# Antibody Fv mutants against an Actinomadura oxidoreductase

The target was an SgcJ/EcaC family oxidoreductase from Actinomadura, possibly a single domain of it.

Target sequence: MTDNETAVRDLFDQLCTAWADGDAEAFAALYADDATSISPMAFASGRDAVRDRMAGAFAGPFKGTRLHDEFHSVRFPSPTTALVTVRSVALRPGEEPASASGWLHATWVLGTDGDGWKVHAFHGCPEA

Starting Fv: VH: EVQLVESGGGLVQPKGSLKLSCAASGFDFSSYIMNWVRQAPGKGLEWVARIKTEANDYVTYYADSVKDRFTISRDDSQSMLYLQMNNLKTEDTAMYYCVRGSFFYWGQGTSVTVSS VL: DIQMTQSPASLSASVGETVTITCRASGNIRSRLAWFQQKQGKSPQLLVYNAANLADGVPSRFSGSGSGTQYSLKINSLQPEDFGSYYCQHNYNNRWTFGGGTKLEIK

In silico complex, binder last:
């Protein structure tokens, strides 16, 4: 595993930890200031919009959940850009991935310009 | 503008008690995990306590050095964070900082001196 | 608890020099590491979070790196305002610990 691939996977671990903590500030801090997030529920433009959206979600539908990611691929179209495709689900307490519903397929666009890796775009699509 | 203002510090004798307060403004306080961090004079930083939000049932965590003596609490309706310090020791002498979430905003601190 | 061993404890350097401060964690912290700068008489200020992400407003001469148990803060081309104390901190779990600090002094 390359240094860049390790950094990208650690970023996903950091996203999962912030989710489990219900920590919208820490979650959004992993996004670039001008990042976009597209999901079936909403379009969020900018880090502040991501923070506000996730704060609401952690107080409501995602309360008490943990994020589970299954990686399809991690690719580097350039030394400063990563494309990550995952299959993800929010697990309720005690729930196992094998019996969970509400899976998404997602593409994450990550970037770095010497200030660490950050999310520049997220796009999630419900699994049929 | 995010602001965190600590108060309630002072001089206290060993085995005494103090309650620190942190008044928060400029953000939705109820949505943020809060911490206390301290720094003894001339020494490094030490994490003291953490309290999560309603989303995590207000679960608390404490450094071993203060466990069972200190209690962190919050009042989301008043945007206040608290630290009740009981059975104080000289080694609790420090500047105490209120810290929002994952370390992005620190208050200015309130000084606690525990001395005979 | 995870222990953070920070080195060096003190460092003298001249303006324009490049310096590196290191932190070693007693267990894998998965890049959940922050760096803080503290000037005399002031609150700590965040420089780097998640090992390599610069906080808003931090000059690009600061950079963080590392993974697993080994992490570094590098300051290129030191400026007069960079002298002070530096701390690493893991936030891998709900029980934070800080490194012992590095006092960076002008030579």
């Amino acid at each position: 595993m390359t240094d860049n691939e390790t950094a990208v996977r650690d970023l996903f671990d950091q996203l999962c930890t912030a989710w489990a903590d219900g920590d919208a500030e820490a979650f959004a801090a992993l996004y670039a200031d001008d990042a976009t997030s597209i999901s079936p529920m909403a379009f969020a433009s900018g880090r502040d919009a991501v923070r506000d959206r996730m704060a609401g979600a952690f107080a409501g539908p995602f309360k008490g959940t943990r994020l589970h990611d299954e990686f399809h691929s991690v690719r580097f179209p350039s030394p400063t850009t990563a494309l990550v495709t995952v299959r993800s689900v929010a697990l309720r307490p005690g729930e196992e991935p094998a019996s969970a519903s509400g899976w998404l397929h997602a593409t994450w666009v990550l970037g770095t310009d010497g200030d660490g890796w950050k999310v520049h775009a997220f796009h999630g699509c419900p699994e049929a | 503008e995010v602001q965190l203002v600590e108060s309630g510090g002072g001089l206290v004798q060993p085995k005494g008690s103090l309650k620190l307060s942190c008044a928060a403004s400029g953000f939705d306080f109820s949505s943020y995990i809060m911490n206390w961090v301290r720094q003894a004079p001339g020494k490094g930083l030490e994490w003291v306590a953490r309290i999560k939000t309603e989303a995590n049932d207000y679960v608390t965590y404490y450094a071993d050095s203060v466990k069972d003596r200190f209690t962190i609490s919050r009042d989301d309706s008043q945007s206040m964070l608290y630290l009740q310090m009981n059975n104080l020791k000289t080694e609790d002498t420090a500047m105490y900082y209120c810290v929002r979430g994952s370390f992005f905003y620190w208050g200015q601190g309130t000084s606690v001196t525990v001395s005979s | 608890d995870i222990q953070m061993t920070q080195s060096p404890a003190s460092l003298s350097a001249s303006v324009g020099e490049t310096v590196t401060i290191t932190c070693r964690a007693s267990g894998n912290i998965r890049s959940r590491l922050a760096w803080f700068q503290q000037k005399q008489g002031k609150s700590p200020q965040l420089l780097v979070y998640n090992a390599a992400n610069l906080a808003d407003g931090v000059p690009s001469r600061f950079s963080g790196s590392g993974s697993g148990t080994q992490y570094s803060l590098k300051i290129n081309s030191l400026q007069p305002e960079d002298f002070g104390s530096y701390y690493c901190q893991h936030n891998y779990n709900n029980r934070w610990t800080f490194g012992g600090g590095t006092k960076l002094e002008i030579k």

The site was a largely helical surface, with an acidic stretch from Asp10 to Glu25, a region around Arg51 and Phe58, and a loop at Asp115 and Gly116. Binder residues are marked VH or VL, and unmarked residues belong to the target. Numbering runs sequentially along each chain, without an antibody scheme.

Every structure and binding outcome here came from computational prediction rather than measurement. Each mutant was compared with the parent, the best design up to that point.

## The heavy-chain loops at Glu25 and Arg51

VH Tyr32→Met replaced a CDR-H1 ring that lay against Glu25 and Arg51. Bearing this substitution, the binder was predicted to bind less strongly. It could not be placed reliably on the target. A flexible methionine probably made a poor substitute for a flat ring with a polar tip.

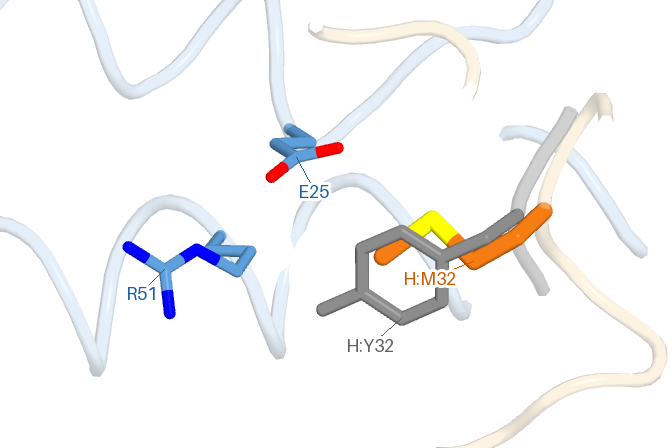
VH Tyr32→Met near Glu25 and Arg51, with the mutant overlaid on the parent's pose, the old side chain gray, the new one orange and target residues blue. Only one of the repeated predictions is pictured each time, with dashes for its possible hydrogen bonds; the text follows the consensus of the predictions, so the two can differ.

VH Arg100→Pro and VH Gly101→Ser altered CDR-H3, where the arginine formed a salt bridge with Glu25 and the glycine had no stable contact. The mutant's affinity seemed lower in the prediction, and its binding mode was uncertain. Proline cannot pair with a carboxylate, and either mutation could have reshaped the loop.

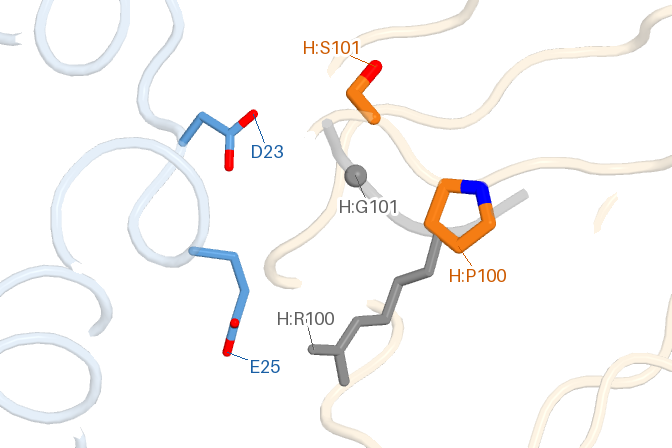
VH Arg100→Pro and VH Gly101→Ser, with Asp23 and Glu25.

## CDR-H2 and the light-chain loops

VH Ala55→Val was combined with VL Arg30→Tyr. The alanine only grazed Phe58, Lys63 and Gly64, while the arginine made salt bridges with Asp10 and Asp13. Computed affinity following these mutations turned out lower. No dependable pose emerged. Removing a positive charge beside the aspartates may have hurt, but so may the branched valine.

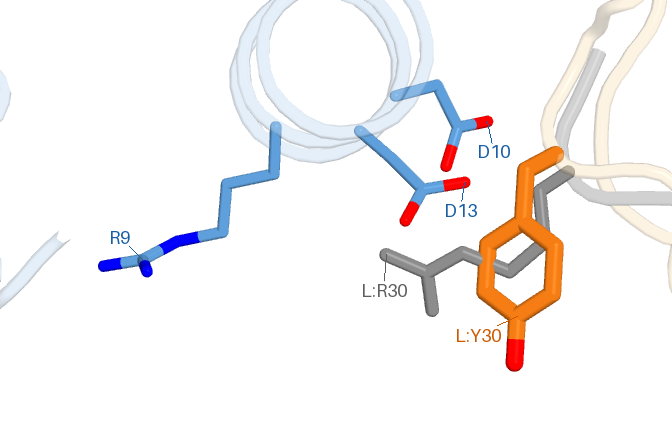
VL Arg30→Tyr overlaid on the parent's pose, near Arg9, Asp10 and Asp13.

VL Arg32→Asn came with VL Asn53→Arg. The original arginine rested on Gln14 and Thr17 and hydrogen-bonded to the latter, and the original asparagine sat against Gly116. The predicted verdict was detrimental, and the complex was poorly defined. VL Asn32 may have been too short to reach the helix, or VL Arg53 may have been unwelcome near Arg47 and Lys118.

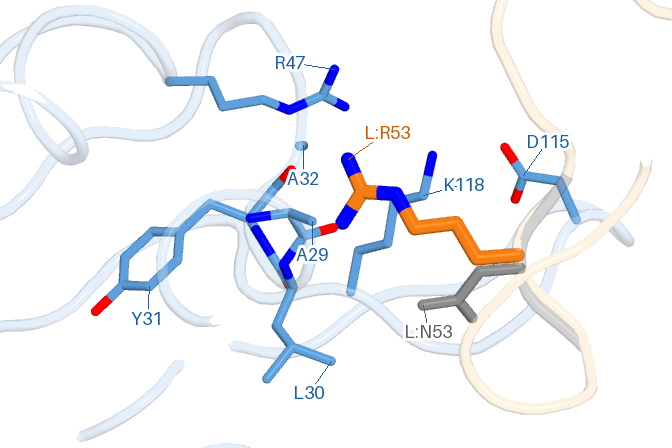
VL Asn53→Arg overlaid on the parent's pose, near Ala29, Leu30, Arg47, Asp115 and Lys118.

VH Asn56→Gln and VL Asn53→Leu replaced, respectively, a hydrogen bond partner of the Ala20 backbone and the residue against Gly116. Together they rendered the binder far more potent in the prediction, and this mutant became the parent.

VH Gln56 lay against Gly22. VL Leu53 nestled against Gly116 and Lys118, and its backbone hydrogen-bonded to that of Asp115. Elsewhere, VH Ser31 bonded to Arg51, VH Arg50 paired with Asp23 and VH Ala55 met Ala59, while VL Ser31 left Asp10. Glutamine's reach and leucine's fit to a glycine and a lysine's hydrocarbon stem could both have helped the Fv reseat.

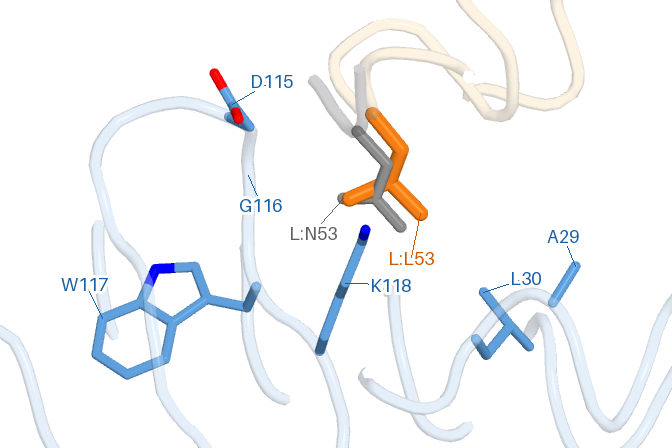
VL Asn53→Leu, with Ala29, Leu30 and the segment from Asp115 to Lys118.

## In and around the CDR-H2 and CDR3 loops

VH Thr53→Pro and VL Arg95→Gln changed residues with no steady hold on the target. With these substitutions, the binder was predicted to bind more strongly, and both were carried forward. Neither new residue made a lasting contact, and the VH Arg50 bridge to Asp23 and a backbone hydrogen bond between VH Ser102 and Glu25 disappeared. The contacts did not explain the gain, although proline may have stiffened CDR-H2.

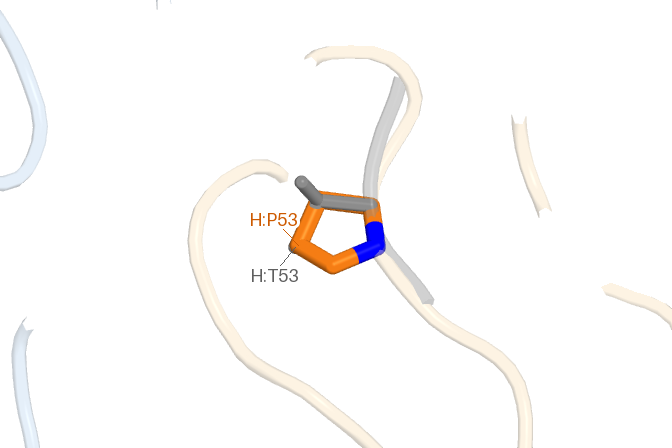
VH Thr53→Pro, with no target residue near enough to be drawn.

VH Phe104→Tyr added a hydroxyl to a ring that touched Glu25 and Ala29. The mutant's modelled affinity appeared higher, so it became the parent. The tyrosine itself kept no stable contact, but VH Arg50 regained Asp23, and VH Ser102 hydrogen-bonded to Glu25 through both backbone and side chain. The benefit was probably indirect, through a better-positioned CDR-H3.

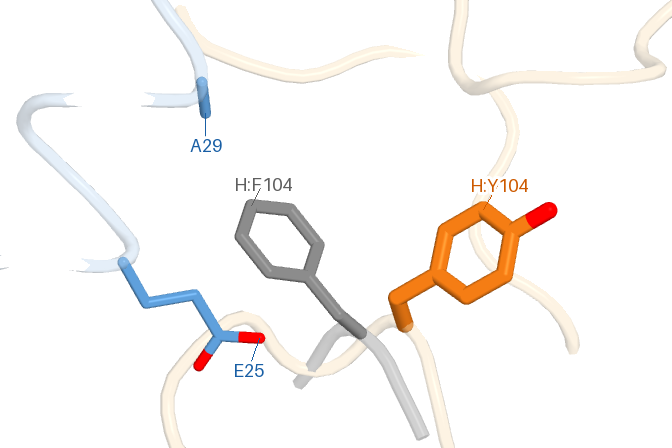
VH Phe104→Tyr, with Glu25 and Ala29.

## Contacts with Asp13, Gly22 and their neighbours

VL Arg30→Lys kept the charge of a residue that now formed a salt bridge with Asp13. Predicted affinity following the mutation turned out about the same, and the parent was retained. The lysine merely brushed Gln14, so the bridge was apparently dispensable, at least while a positive charge remained nearby.

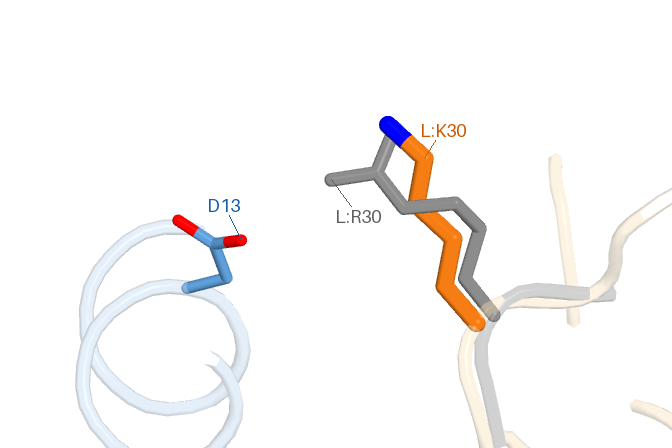
VL Arg30→Lys, with Asp13.

VH Gln56→Asn reversed an earlier mutation. In this parent, the glutamine lay on Gly22 and hydrogen-bonded to the Phe58 backbone. The computed verdict was strongly detrimental. Asparagine only skimmed Asp21 and Gly22, and a new contact between VL Ala52 and Asp115 did not compensate. This single change showed that the glutamine mattered, most likely because its extra methylene let the amide reach Phe58.

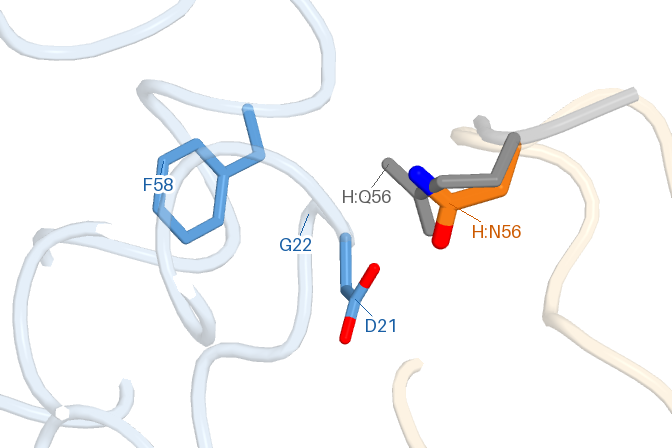
VH Gln56→Asn, with Asp21, Gly22 and Phe58.

VH Tyr32→His was paired with VH Ala55→Tyr. The original tyrosine lay against Glu25 and Arg51, by now also hydrogen-bonding to Arg51, and the alanine touched Ala59. The pair rendered the binder far less potent in the prediction.

Histidine held Arg51 but lost Glu25. The new tyrosine bonded to the Gly22 backbone and spread over the target's Ala55, Phe58 and Ala59, while VH Gln56 gained a bond to the Asp21 backbone. The lost Glu25 contact or strain from the bulky ring may have outweighed these additions.

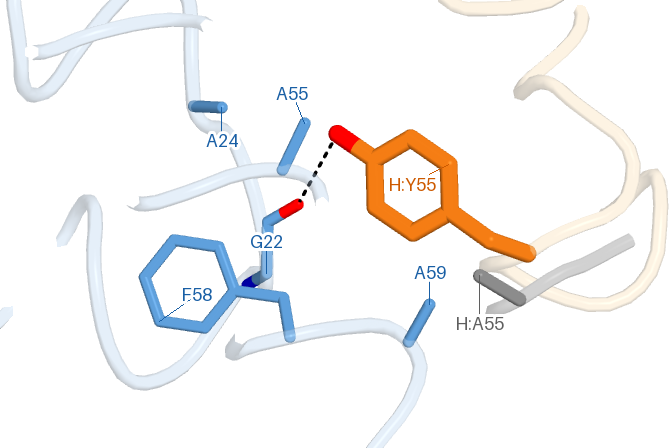
VH Ala55→Tyr, with the target's Gly22, Ala55, Phe58 and Ala59.

## CDR-L1 and the heavy-chain contacts

VL Arg30→Lys returned alongside VL Leu33→Val. The arginine paired with Asp13, and the leucine had no persistent target contact. Bearing both substitutions, the binder was predicted to bind with essentially unchanged strength, and neither was kept. Lysine again only grazed Gln14 and valine made no steady contact, suggesting that the smaller side chain at VL 33 was tolerated.

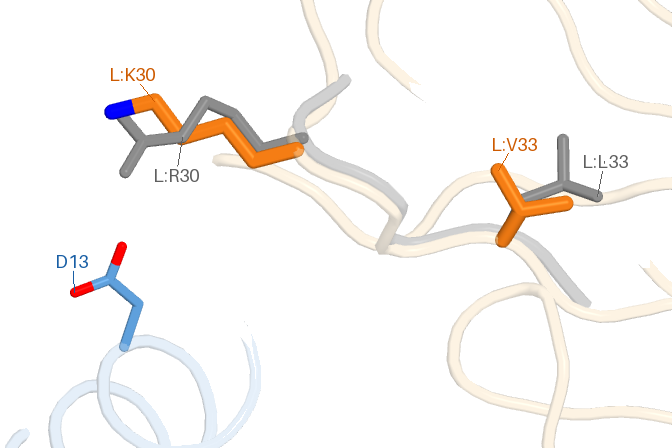
VL Arg30→Lys and VL Leu33→Val, with Asp13.

VH Tyr32→Phe and VH Ala55→Ser removed the hydroxyl from the ring that engaged Glu25 and Arg51, and added one to the methyl against Ala59. The mutant's affinity seemed far lower in the prediction. Phenylalanine kept Glu25 but lost Arg51, the reverse of histidine. Serine left Ala59 and only brushed Phe58 and Lys63. Tyrosine may be needed to hold Glu25 and Arg51 together, although both aromatic replacements came with a change at VH 55 that could share the blame.

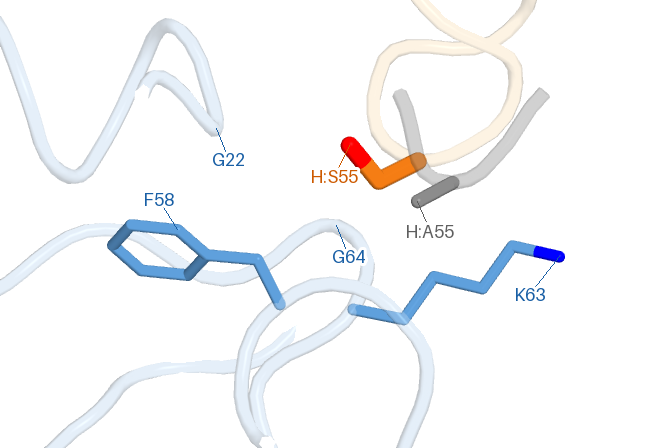
VH Ala55→Ser, with the parent overlaid on the mutant's pose, near Gly22, Phe58, Lys63 and Gly64.

VH Ile33→Val and VL Arg32→His shortened residues resting on Asp23 and Thr17, respectively. Modelled affinity following these mutations turned out far lower.

Valine still touched Asp23. Histidine bonded to Asp13 and lay against Gln14 and Thr17, while VL Arg30 and VL Ser31 regained Asp10. However, hydrogen bonds involving the backbone were lost between VH Lys52 and Asp21, VH Ser102 and Glu25, and VL Leu53 and Asp115. The Fv may have tilted toward Asp10 at the expense of more valuable contacts, though the responsible mutation was not isolated.

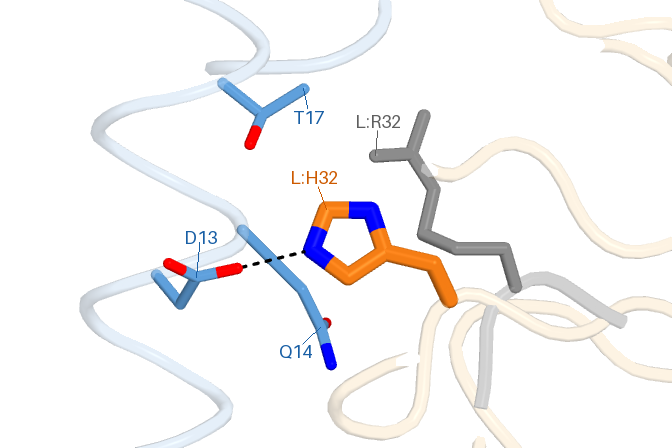
VL Arg32→His, with Asp13, Gln14 and Thr17.

## CDR-L2 at Gln14 and the Asp115 loop

VL Asn50→Arg lengthened a residue that sat against Gln14 and hydrogen-bonded to it. The predicted verdict was detrimental. Arginine kept Gln14, reached Leu11 and Leu30, and bonded to the Trp117 backbone. VL Ala52 gained Asp115, while VL Arg30 lost Asp13. Burying a charge among leucines probably cost more than the added contacts returned.

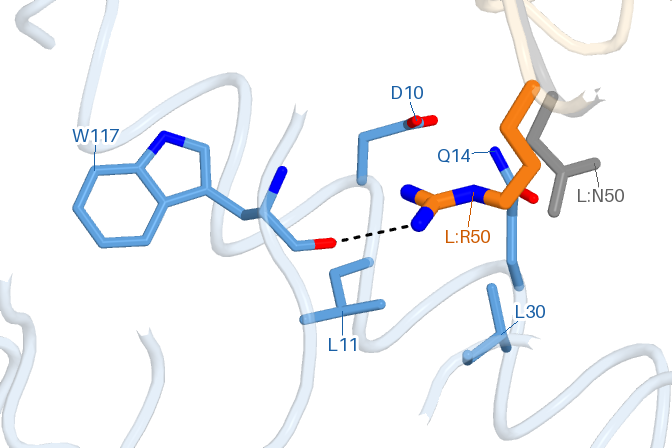
VL Asn50→Arg, with Asp10, Leu11, Gln14, Leu30 and Trp117.

VL Ala52→Tyr came with VL Leu53→Glu. The alanine lightly touched Asp115 and Gly116, and the leucine lay against Gly116 and Lys118 with its backbone bonded to Asp115. These mutations rendered the binder far less potent in the prediction, and no trustworthy pose was found. Tyrosine may have crowded the loop, or glutamate may have been repelled by Asp115 despite the nearby lysine.

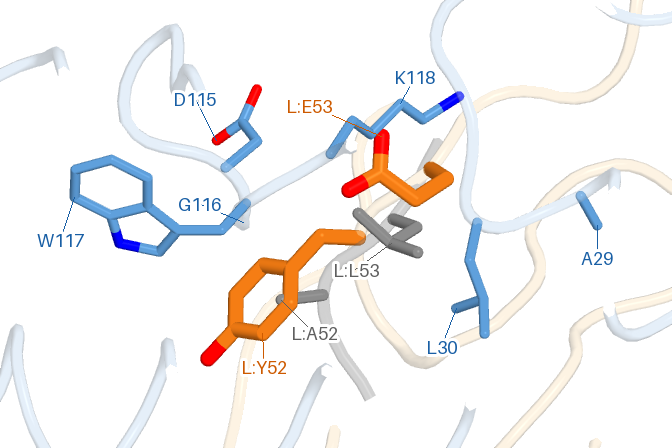
VL Ala52→Tyr and VL Leu53→Glu, with Ala29, Leu30 and Asp115 through Lys118.

## What the target asked of a binder

The best design carried VH Thr53→Pro, VH Asn56→Gln, VH Phe104→Tyr, VL Asn53→Leu and VL Arg95→Gln. It was predicted to bind far better than the starting Fv, with a confidently modelled interface.

Final Fv: VH: EVQLVESGGGLVQPKGSLKLSCAASGFDFSSYIMNWVRQAPGKGLEWVARIKPEAQDYVTYYADSVKDRFTISRDDSQSMLYLQMNNLKTEDTAMYYCVRGSFYYWGQGTSVTVSS VL: DIQMTQSPASLSASVGETVTITCRASGNIRSRLAWFQQKQGKSPQLLVYNAALLADGVPSRFSGSGSGTQYSLKINSLQPEDFGSYYCQHNYNNQWTFGGGTKLEIK

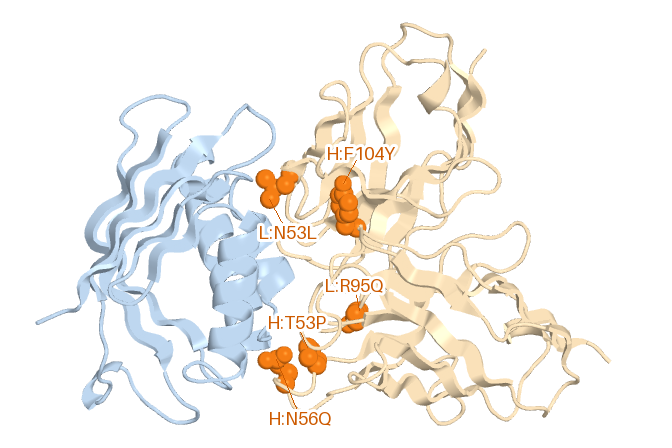
The final complex, with the target pale blue, the binder pale orange and side chains that differ from the start as orange spheres.

On the heavy chain, the predictions favored an amide long enough to reach the Phe58 backbone at VH 56, and tyrosine at VH 32 to span Glu25 and Arg51. VH Arg50 and VH Arg100 supplied positive charges for Asp23 and Glu25, supported by hydrogen bonds from VH Lys52 and VH Ser102. Tyrosine at VH 104 seemed to help indirectly.

On the light chain, they favored a compact, neutral amide at VL 50 for Gln14, while VL 30 accepted arginine or lysine. Evidence from paired mutations only also pointed to leucine at VL 53 against the Asp115 loop, arginine at VL 32, and alanine at VH 55 and VL 52.

The predictions argued against shortening VH 56, putting charges at VL 50 or VL 53, and placing bulky rings where those alanines sat. Extra local contacts were a poor guide, and the favored designs kept both chains seated across the site.